Target (DksA C4-type domain-containing protein, from Methylophaga; possibly one domain of it): MKKSLESQIYLQCPLIFRNKNAGLHVNLMQFGFDCGEGWFEILENLFLNIEAYSRQLLEQGRSIDKLPSAAQVKEKWGTLCVYIDNTDEHIETLIQAAGGRSCVTCEICGNPGKIIIESYYRVRCGICRNL

Starting binder, a minibinder of 84 residues: GVKIEIYEPYENQSRILVSKPDGRFLVLDIDKEKDPETGEDIYYVDIYSGTEEDLSNYKVEYEREIVNKEELEKLIEEKIEEFQ

Every structure and every binding effect described here is computed; nothing has been measured.

## Round 1: Asp46 to Asn

The first baseline is the starting design. Asp46 sits on the binder's fourth strand, close to the target's Asp34, so two negative charges face each other. The swap keeps the side chain about the same size but removes its charge.

Computed binding goes up, and Asn46 becomes part of the baseline. The new side chain makes only slight contact with the target's Lys74. Nearby, the binder's Leu55 now reaches the target's Phe31, while Tyr58 trades its contact with Phe31 for one with Lys3. The likeliest reason for the gain is relief of the repulsion between the two acids.

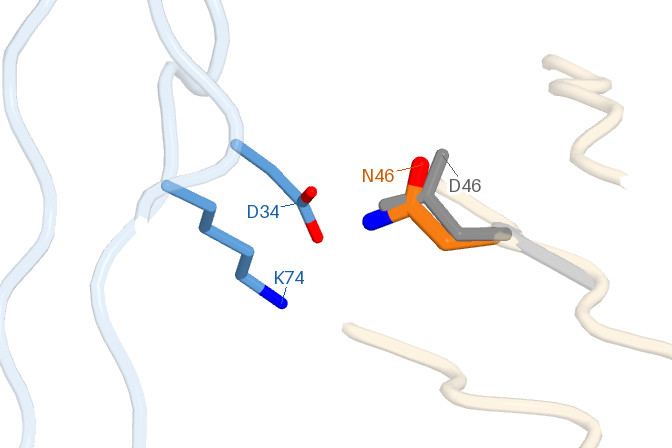
Asp46 to Asn, with the old side chain in gray, the new one in orange and the target's Asp34 and Lys74 in blue. Each close-up shows one of several predicted models, with close polar atoms joined by dashes; the description keeps to bonds found in a majority of the models.

## Round 2: Tyr7 to Trp and Glu33 to Ala

Tyr7, on the first strand, rests against the target's His25. Glu33, on the third strand, forms a salt bridge with the target's Lys76 and also touches Trp77. This round enlarges the first side chain and cuts the second down to a methyl group.

The pair is predicted to weaken binding, so the baseline stays as it was. Trp7 makes only light contact with Leu24 and His25, and Ala33 keeps Trp77 but has nothing to offer Lys76. Losing that salt bridge probably contributes, though the two swaps were not tested apart.

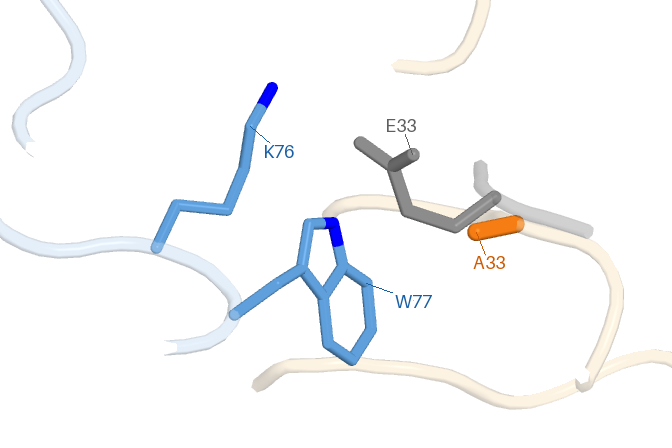
Glu33 to Ala, shown with the target's Lys76 and Trp77.

## Round 3: Arg15 to Tyr

Arg15 lies on the second strand, where its side chain runs along the target's Leu28. Tyr replaces a long, charged chain with an aromatic ring that still carries a polar hydroxyl.

In the prediction, the variant comes out level with the baseline, and the swap is not kept. Tyr15 hydrogen-bonds to the backbone of the target's Leu24 and touches both Leu24 and Leu28. Elsewhere, Leu55 loses Phe31 and Glu33 loses its contact along Lys76. Those losses may offset what the tyrosine gains.

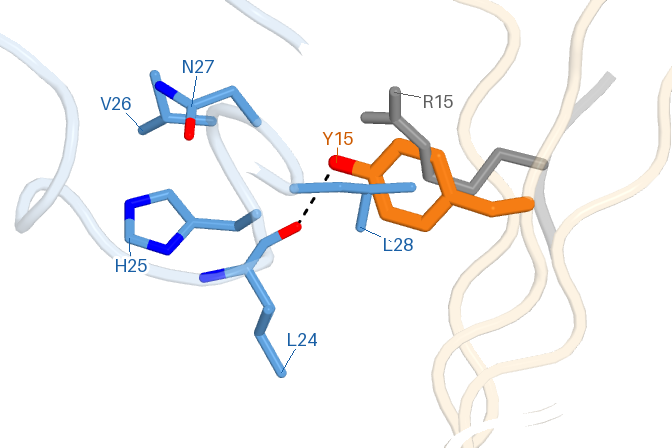
Arg15 to Tyr, shown with the target's Leu24, His25, Val26, Asn27 and Leu28.

## Round 4: Leu17 to Met

Leu17, also on the second strand, sits against the target's Leu24 and His25. Met is similar in size and also nonpolar, but more flexible.

Computed binding hardly moves, and Leu17 stays in the baseline. Met17 touches the same two target residues. One nonpolar side chain seems able to stand in for the other here.

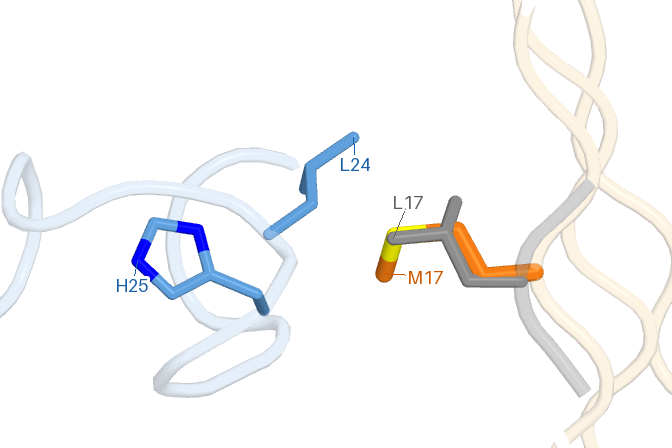
Leu17 to Met, shown with the target's Leu24 and His25.

## Round 5: Asp29 to Leu and Tyr48 to Leu

Asp29, on the third strand, forms a salt bridge with the target's Lys74, hydrogen-bonds to Gln72 and touches Leu28. Tyr48, on the fourth strand, lies against the target's Phe31 and hydrogen-bonds to Asp34. Both become leucine, which can do neither kind of polar pairing.

The double swap is predicted to destabilize the complex severely, and the baseline is unchanged. The model no longer settles on a reliable arrangement of the two chains, so there are no new contacts to read. Loss of the polar partners is a plausible cause, but the share of each position is unknown.

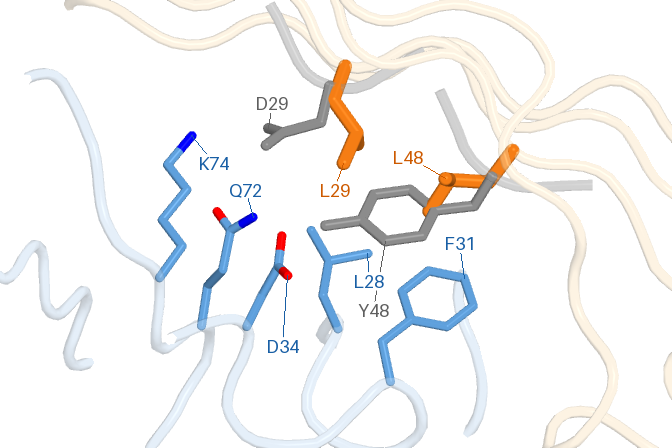
Asp29 to Leu and Tyr48 to Leu, shown with the target's Leu28, Phe31, Asp34, Gln72 and Lys74.

## Round 6: Arg15 to Tyr and Asp54 to Glu

The swap from Round 3 returns with a partner. Arg15 still runs along the target's Leu28. Asp54, on the binder's helix, has no steady contact with the target, and Glu keeps its charge while adding a little length.

This pair comes out far ahead in the prediction, and both Tyr15 and Glu54 enter the baseline. Tyr15 again hydrogen-bonds to the backbone of Leu24 and touches Leu28. Glu54 still has no steady target contact. Around them, Tyr10 gains Ala71, Tyr58 gains Glu6, and the backbone of Ser56 hydrogen-bonds to Lys3. Since Tyr15 alone was level, the gain belongs to the combination, and the contacts do not show what Glu54 adds.

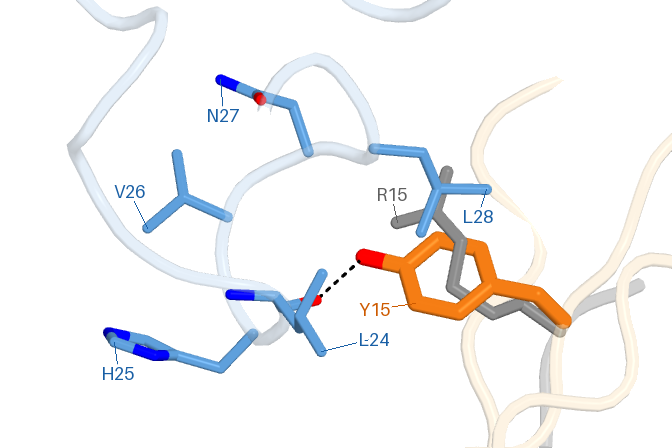
Arg15 to Tyr, shown with the target's Leu24, His25, Val26, Asn27 and Leu28.

## Round 7: Leu55 to Phe and Tyr62 to Val

Leu55, on the helix, nestles among the target's Leu24, Gln30 and Phe31. Tyr62, on the fifth strand, makes slight contact with Asp34. One side chain grows into a ring, and the other shrinks and loses its hydroxyl.

Together they are predicted to impair binding badly, so neither is kept. Phe55 touches the same three target residues, while Val62 has no steady contact. Other binder residues lose ground: Phe25 leaves Phe31, and Pro36 leaves Tyr121. The larger ring may crowd its neighbors, but the pair cannot be separated.

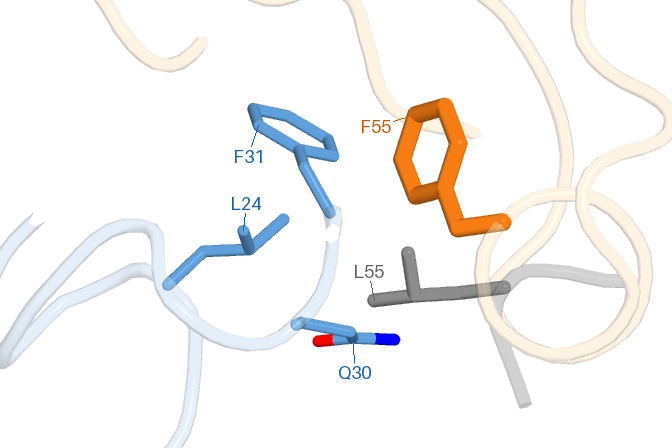
Leu55 to Phe, shown with the target's Leu24, Gln30 and Phe31.

## Round 8: Tyr7 to Asn and Phe25 to His

Tyr7 rests against the target's His25. Phe25, on the third strand, presses its ring against the target's Leu24 and Phe31. Both swaps bring in smaller, more polar side chains.

Computed binding goes down sharply, and the baseline holds. Asn7 keeps a faint contact with His25, and His25 of the binder has no steady target contact at all. New hydrogen bonds from the helix region to the target's Gln30 and Lys3 do not make up for this. A polar ring is probably a poor substitute in a nonpolar spot, although Asn7 may share the blame.

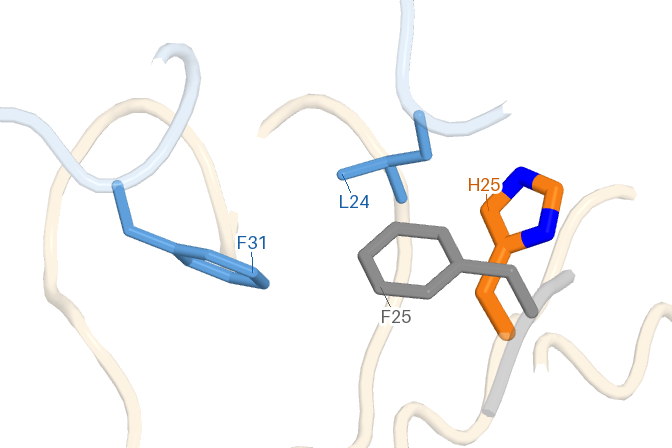
Phe25 to His, shown with the target's Leu24 and Phe31.

## Round 9: Tyr15 to Glu and Tyr62 to Leu

Tyr15, now in the baseline, hydrogen-bonds to the backbone of the target's Leu24 and touches Leu28. Tyr62 brushes Asp34. Glu puts a negative charge at position 15, and Leu removes the hydroxyl at 62.

The variant falls far behind in the prediction and is dropped. Glu15 still touches Leu28 but loses the hydrogen bond, while Leu62 makes the same slight contact as before. Tyr44 also loses Trp77, and Tyr58 loses Phe31. The lost ring and hydrogen bond at 15 may explain much of this, but position 62 changed too.

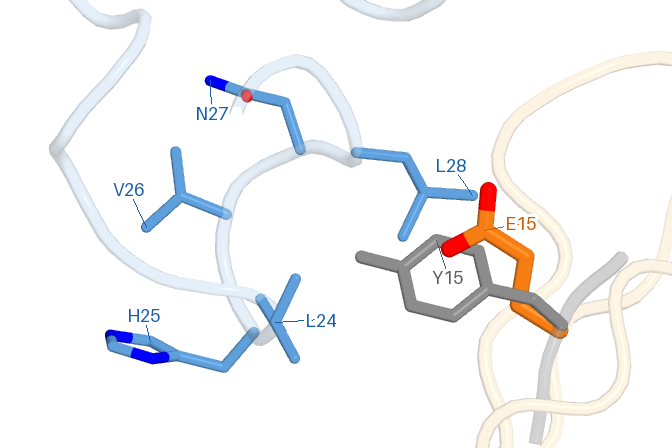
Tyr15 to Glu, shown with the target's Leu24, His25, Val26, Asn27 and Leu28.

## Round 10: Tyr15 to Lys

The same tyrosine is swapped again, this time alone. Lys is long and positively charged, and it can still form a hydrogen bond, but it has no ring.

The swap is predicted to weaken binding, and Tyr15 remains. Lys15 keeps both the hydrogen bond to the backbone of Leu24 and the contact with Leu28. Gln13 gains a hydrogen bond to the target's Gln72, while Tyr58 loses Phe31. With the direct contacts retained, the missing aromatic ring is the likelier cause.

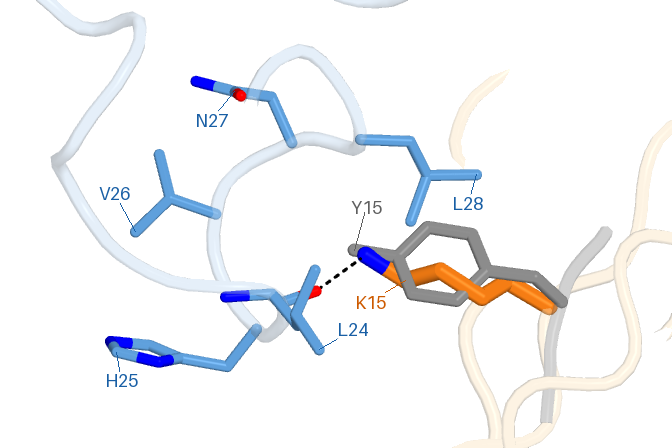
Tyr15 to Lys, shown with the target's Leu24, His25, Val26, Asn27 and Leu28.

## Round 11: Tyr7 to Ala and Tyr44 to Glu

Tyr7 again starts against the target's His25. Tyr44, on the fourth strand, lies over the target's Lys76 and Trp77 and hydrogen-bonds to both the side chain and the backbone of Glu75. The swaps remove one ring and turn the other into an acid.

Computed binding drops, and the baseline stands. Ala7 reaches nothing steadily. Glu44 still touches Trp77 but now sits close to Glu75, another negative charge. That repulsion, added to the lost hydrogen bonds, is a reasonable explanation, with the effect of Ala7 left unresolved.

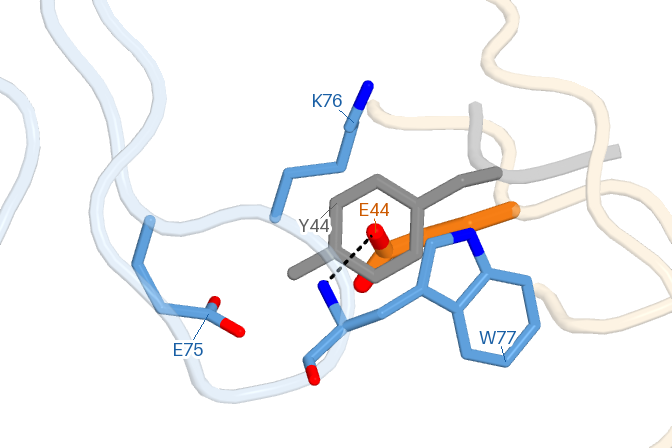
Tyr44 to Glu, shown with the target's Glu75, Lys76 and Trp77.

## Round 12: Asn57 to Asp

Asn57, on the helix, makes slight contact with the target's Lys3. Asp is nearly the same size and adds a negative charge facing a positive one.

The prediction puts the two designs about level, and Asn57 is retained. Asp57 touches Lys3 as lightly as Asn did. The contact is probably too weak for the added charge to count for much.

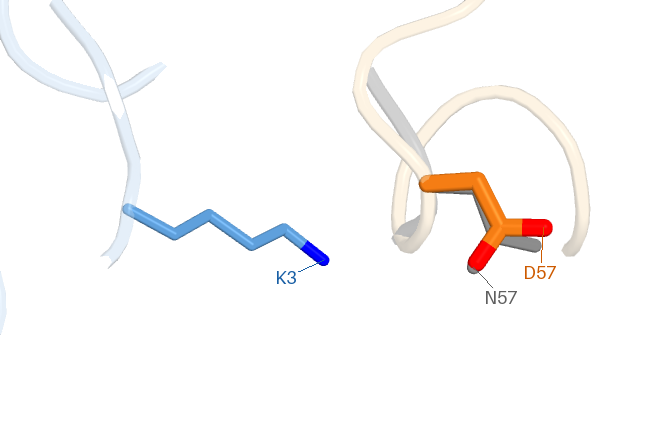
Asn57 to Asp, shown with the target's Lys3.

## Round 13: Asn57 to Leu and Ile66 to Gly

Asn57 has its slight contact with Lys3. Ile66, on the fifth strand, sits against the target's Trp77 and Tyr120. Leu makes position 57 nonpolar, and Gly leaves position 66 with no side chain.

The pair is predicted to destabilize the complex, so the baseline does not change. Leu57 has no steady target contact, and Gly66 has only a trace of one with Trp77. Tyr58 also loses Lys3 and its hydrogen bond to Glu6. The missing nonpolar bulk at 66 is a likely contributor, though Leu57 was not tested alone.

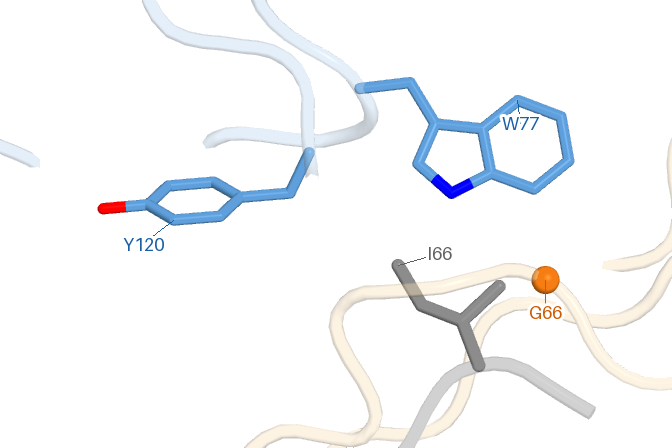
Ile66 to Gly, shown with the target's Trp77 and Tyr120.

## Round 14: Tyr15 to Phe

This swap at position 15 keeps the aromatic ring and removes only the hydroxyl, the group that lets Tyr15 hydrogen-bond to the backbone of the target's Leu24.

Phe15 comes out far behind in the prediction, and Tyr15 stays. The ring still touches Leu28, but the hydrogen bond is gone. A new one between Gln13 and the target's Gln72 does not compensate. The hydroxyl therefore appears to matter as well as the ring.

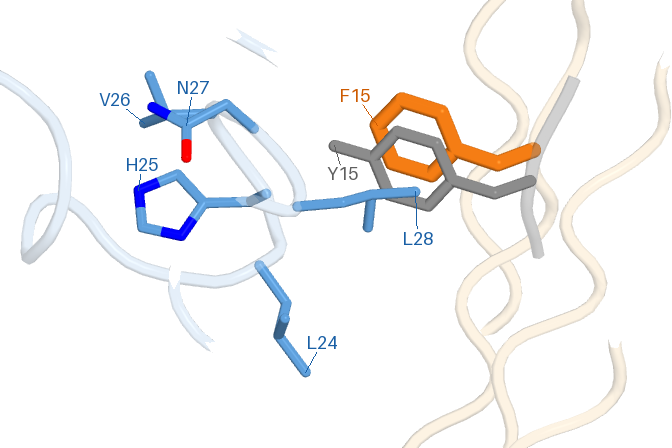
Tyr15 to Phe, shown with the target's Leu24, His25, Val26, Asn27 and Leu28.

## Round 15: Asp31 to Ile

Asp31, on the third strand, forms salt bridges with the target's Lys74 and Lys76 and hydrogen-bonds to Tyr83. Ile is nonpolar and carries no charge.

The swap is predicted to impair binding severely and is not adopted. Ile31 still touches Lys74, Lys76 and Tyr83, but only through nonpolar contact. The two lysines have lost their acidic partner, which is probably the main cost.

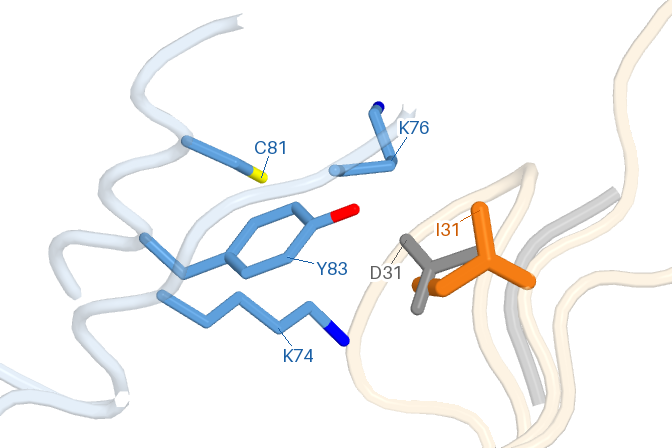
Asp31 to Ile, shown with the target's Lys74, Lys76, Cys81 and Tyr83.

## Round 16: Tyr58 to Phe

Tyr58 sits in the loop after the helix. It touches the target's Lys3, Glu6 and Phe31 and hydrogen-bonds to Glu6. Phe keeps the ring but loses the hydroxyl.

Computed binding goes down, and Tyr58 stays. Phe58 holds on to Lys3 alone, and the backbone hydrogen bond from Ser56 to Lys3 disappears too. Without a polar group, the side chain has no good way to satisfy Glu6, which may be why it loses that contact.

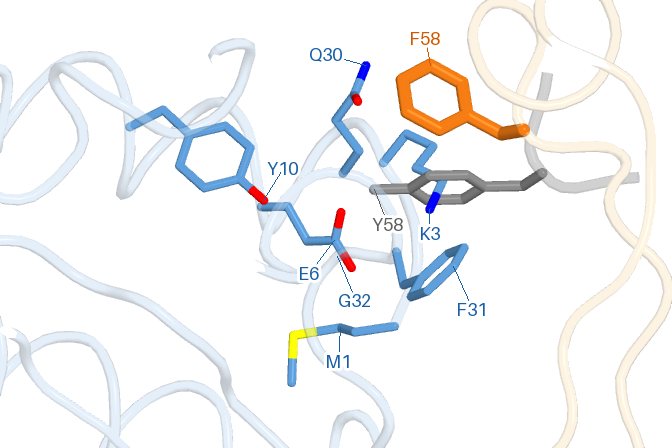
Tyr58 to Phe, shown with the target's Met1, Lys3, Glu6, Tyr10, Gln30, Phe31 and Gly32.

## Round 17: Leu55 to Lys

Leu55 fills its place beside the target's Leu24, Gln30 and Phe31. Lys is longer and carries a positive charge.

The variant falls behind in the prediction, and Leu55 is kept. Lys55 has no steady contact with the target, and Tyr58 loses both Lys3 and Glu6. A charged side chain is probably ill suited to a largely nonpolar site.

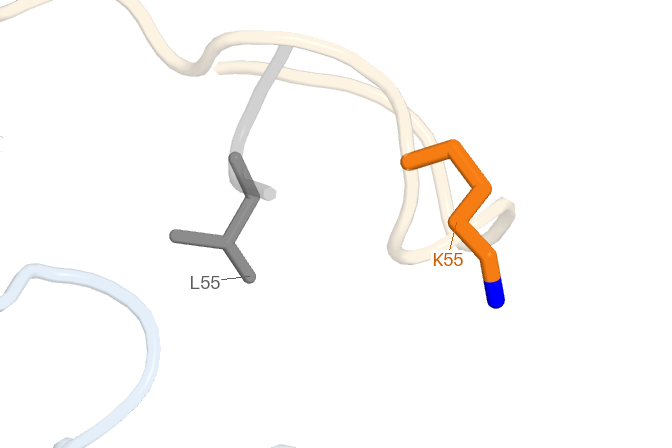
Leu55 to Lys, with the old binder laid onto the new pose and no target residue close enough to be drawn.

## Round 18: Tyr58 to Arg

Tyr58 starts with the same contacts as in Round 16, including the hydrogen bond to Glu6. Arg gives up the ring for a long, positively charged chain.

The prediction shows no clear difference, and Tyr58 remains in place. Arg58 forms a salt bridge with Glu6 and still touches Lys3, but it loses Phe31. The salt bridge may make up for the lost ring contact.

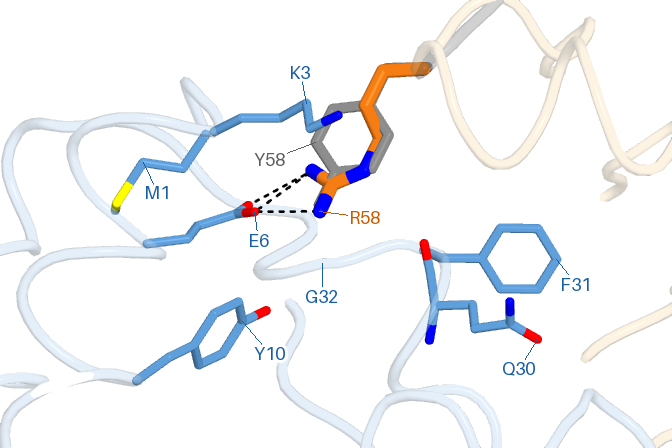
Tyr58 to Arg, shown with the target's Met1, Lys3, Glu6, Tyr10, Gln30, Phe31 and Gly32.

## Round 19: Leu17 to Ile

Leu17 sits against the target's Leu24. Ile has the same number of atoms and is equally nonpolar, but it branches closer to the backbone.

The swap is predicted to weaken binding, and Leu17 stays. Ile17 still touches Leu24, while Phe25 loses its contact with Phe31. The difference in shape may disturb that neighbor, but the contacts at position 17 itself do not explain the drop.

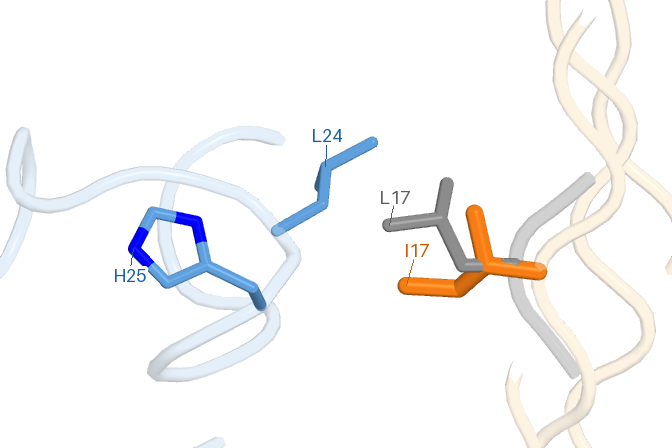
Leu17 to Ile, shown with the target's Leu24 and His25.

## The overall best

The best design is the baseline from Round 6, which carries Asn46, Tyr15 and Glu54. It is predicted to bind far more strongly than the starting design.

Final binder: GVKIEIYEPYENQSYILVSKPDGRFLVLDIDKEKDPETGEDIYYVNIYSGTEEELSNYKVEYEREIVNKEELEKLIEEKIEEFQ

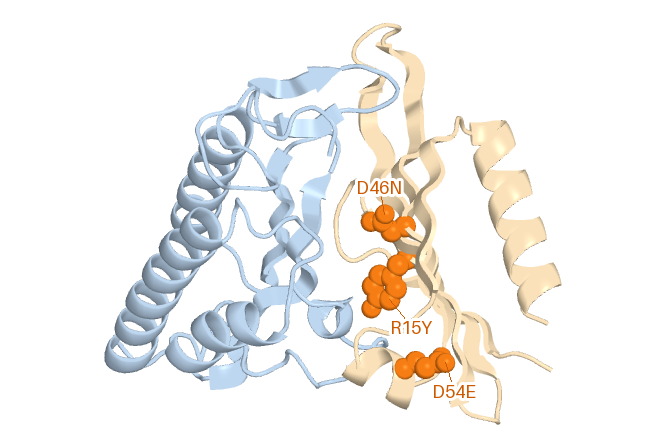
The whole final complex, with the target in pale blue, the binder in pale orange and the side chains that differ from the start as orange spheres.

## What this target wants from a binder

The predictions favor acids opposite the target's Lys74 and Lys76. Asp31 has the clearest support, since it was tested alone; Asp29 and Glu33 make similar salt bridges but were changed only alongside other residues. Near the target's own acids, the preference reverses. Uncharged Asn46 is favored over Asp beside Asp34, and Tyr44 looks better than Glu beside Glu75, though that test included a second swap.

Around the target's Leu24, Leu28 and Phe31, nonpolar and aromatic side chains do best. Leu or Met suits position 17, Leu suits 55, and Phe25 appears useful. Position 15 favors Tyr, with both its ring and its hydroxyl, in the background that also has Glu54; why Glu54 helps remains unclear. Ile66 probably earns its place against Trp77 and Tyr120.

Position 58 needs a side chain that can pair with Glu6, and Tyr and Arg serve about equally well. Position 57 tolerates Asn or Asp. The main things to avoid are nonpolar replacements for the acids facing the lysines, a charge in place of Leu55, and the loss of the hydroxyl at Tyr15 or Tyr58.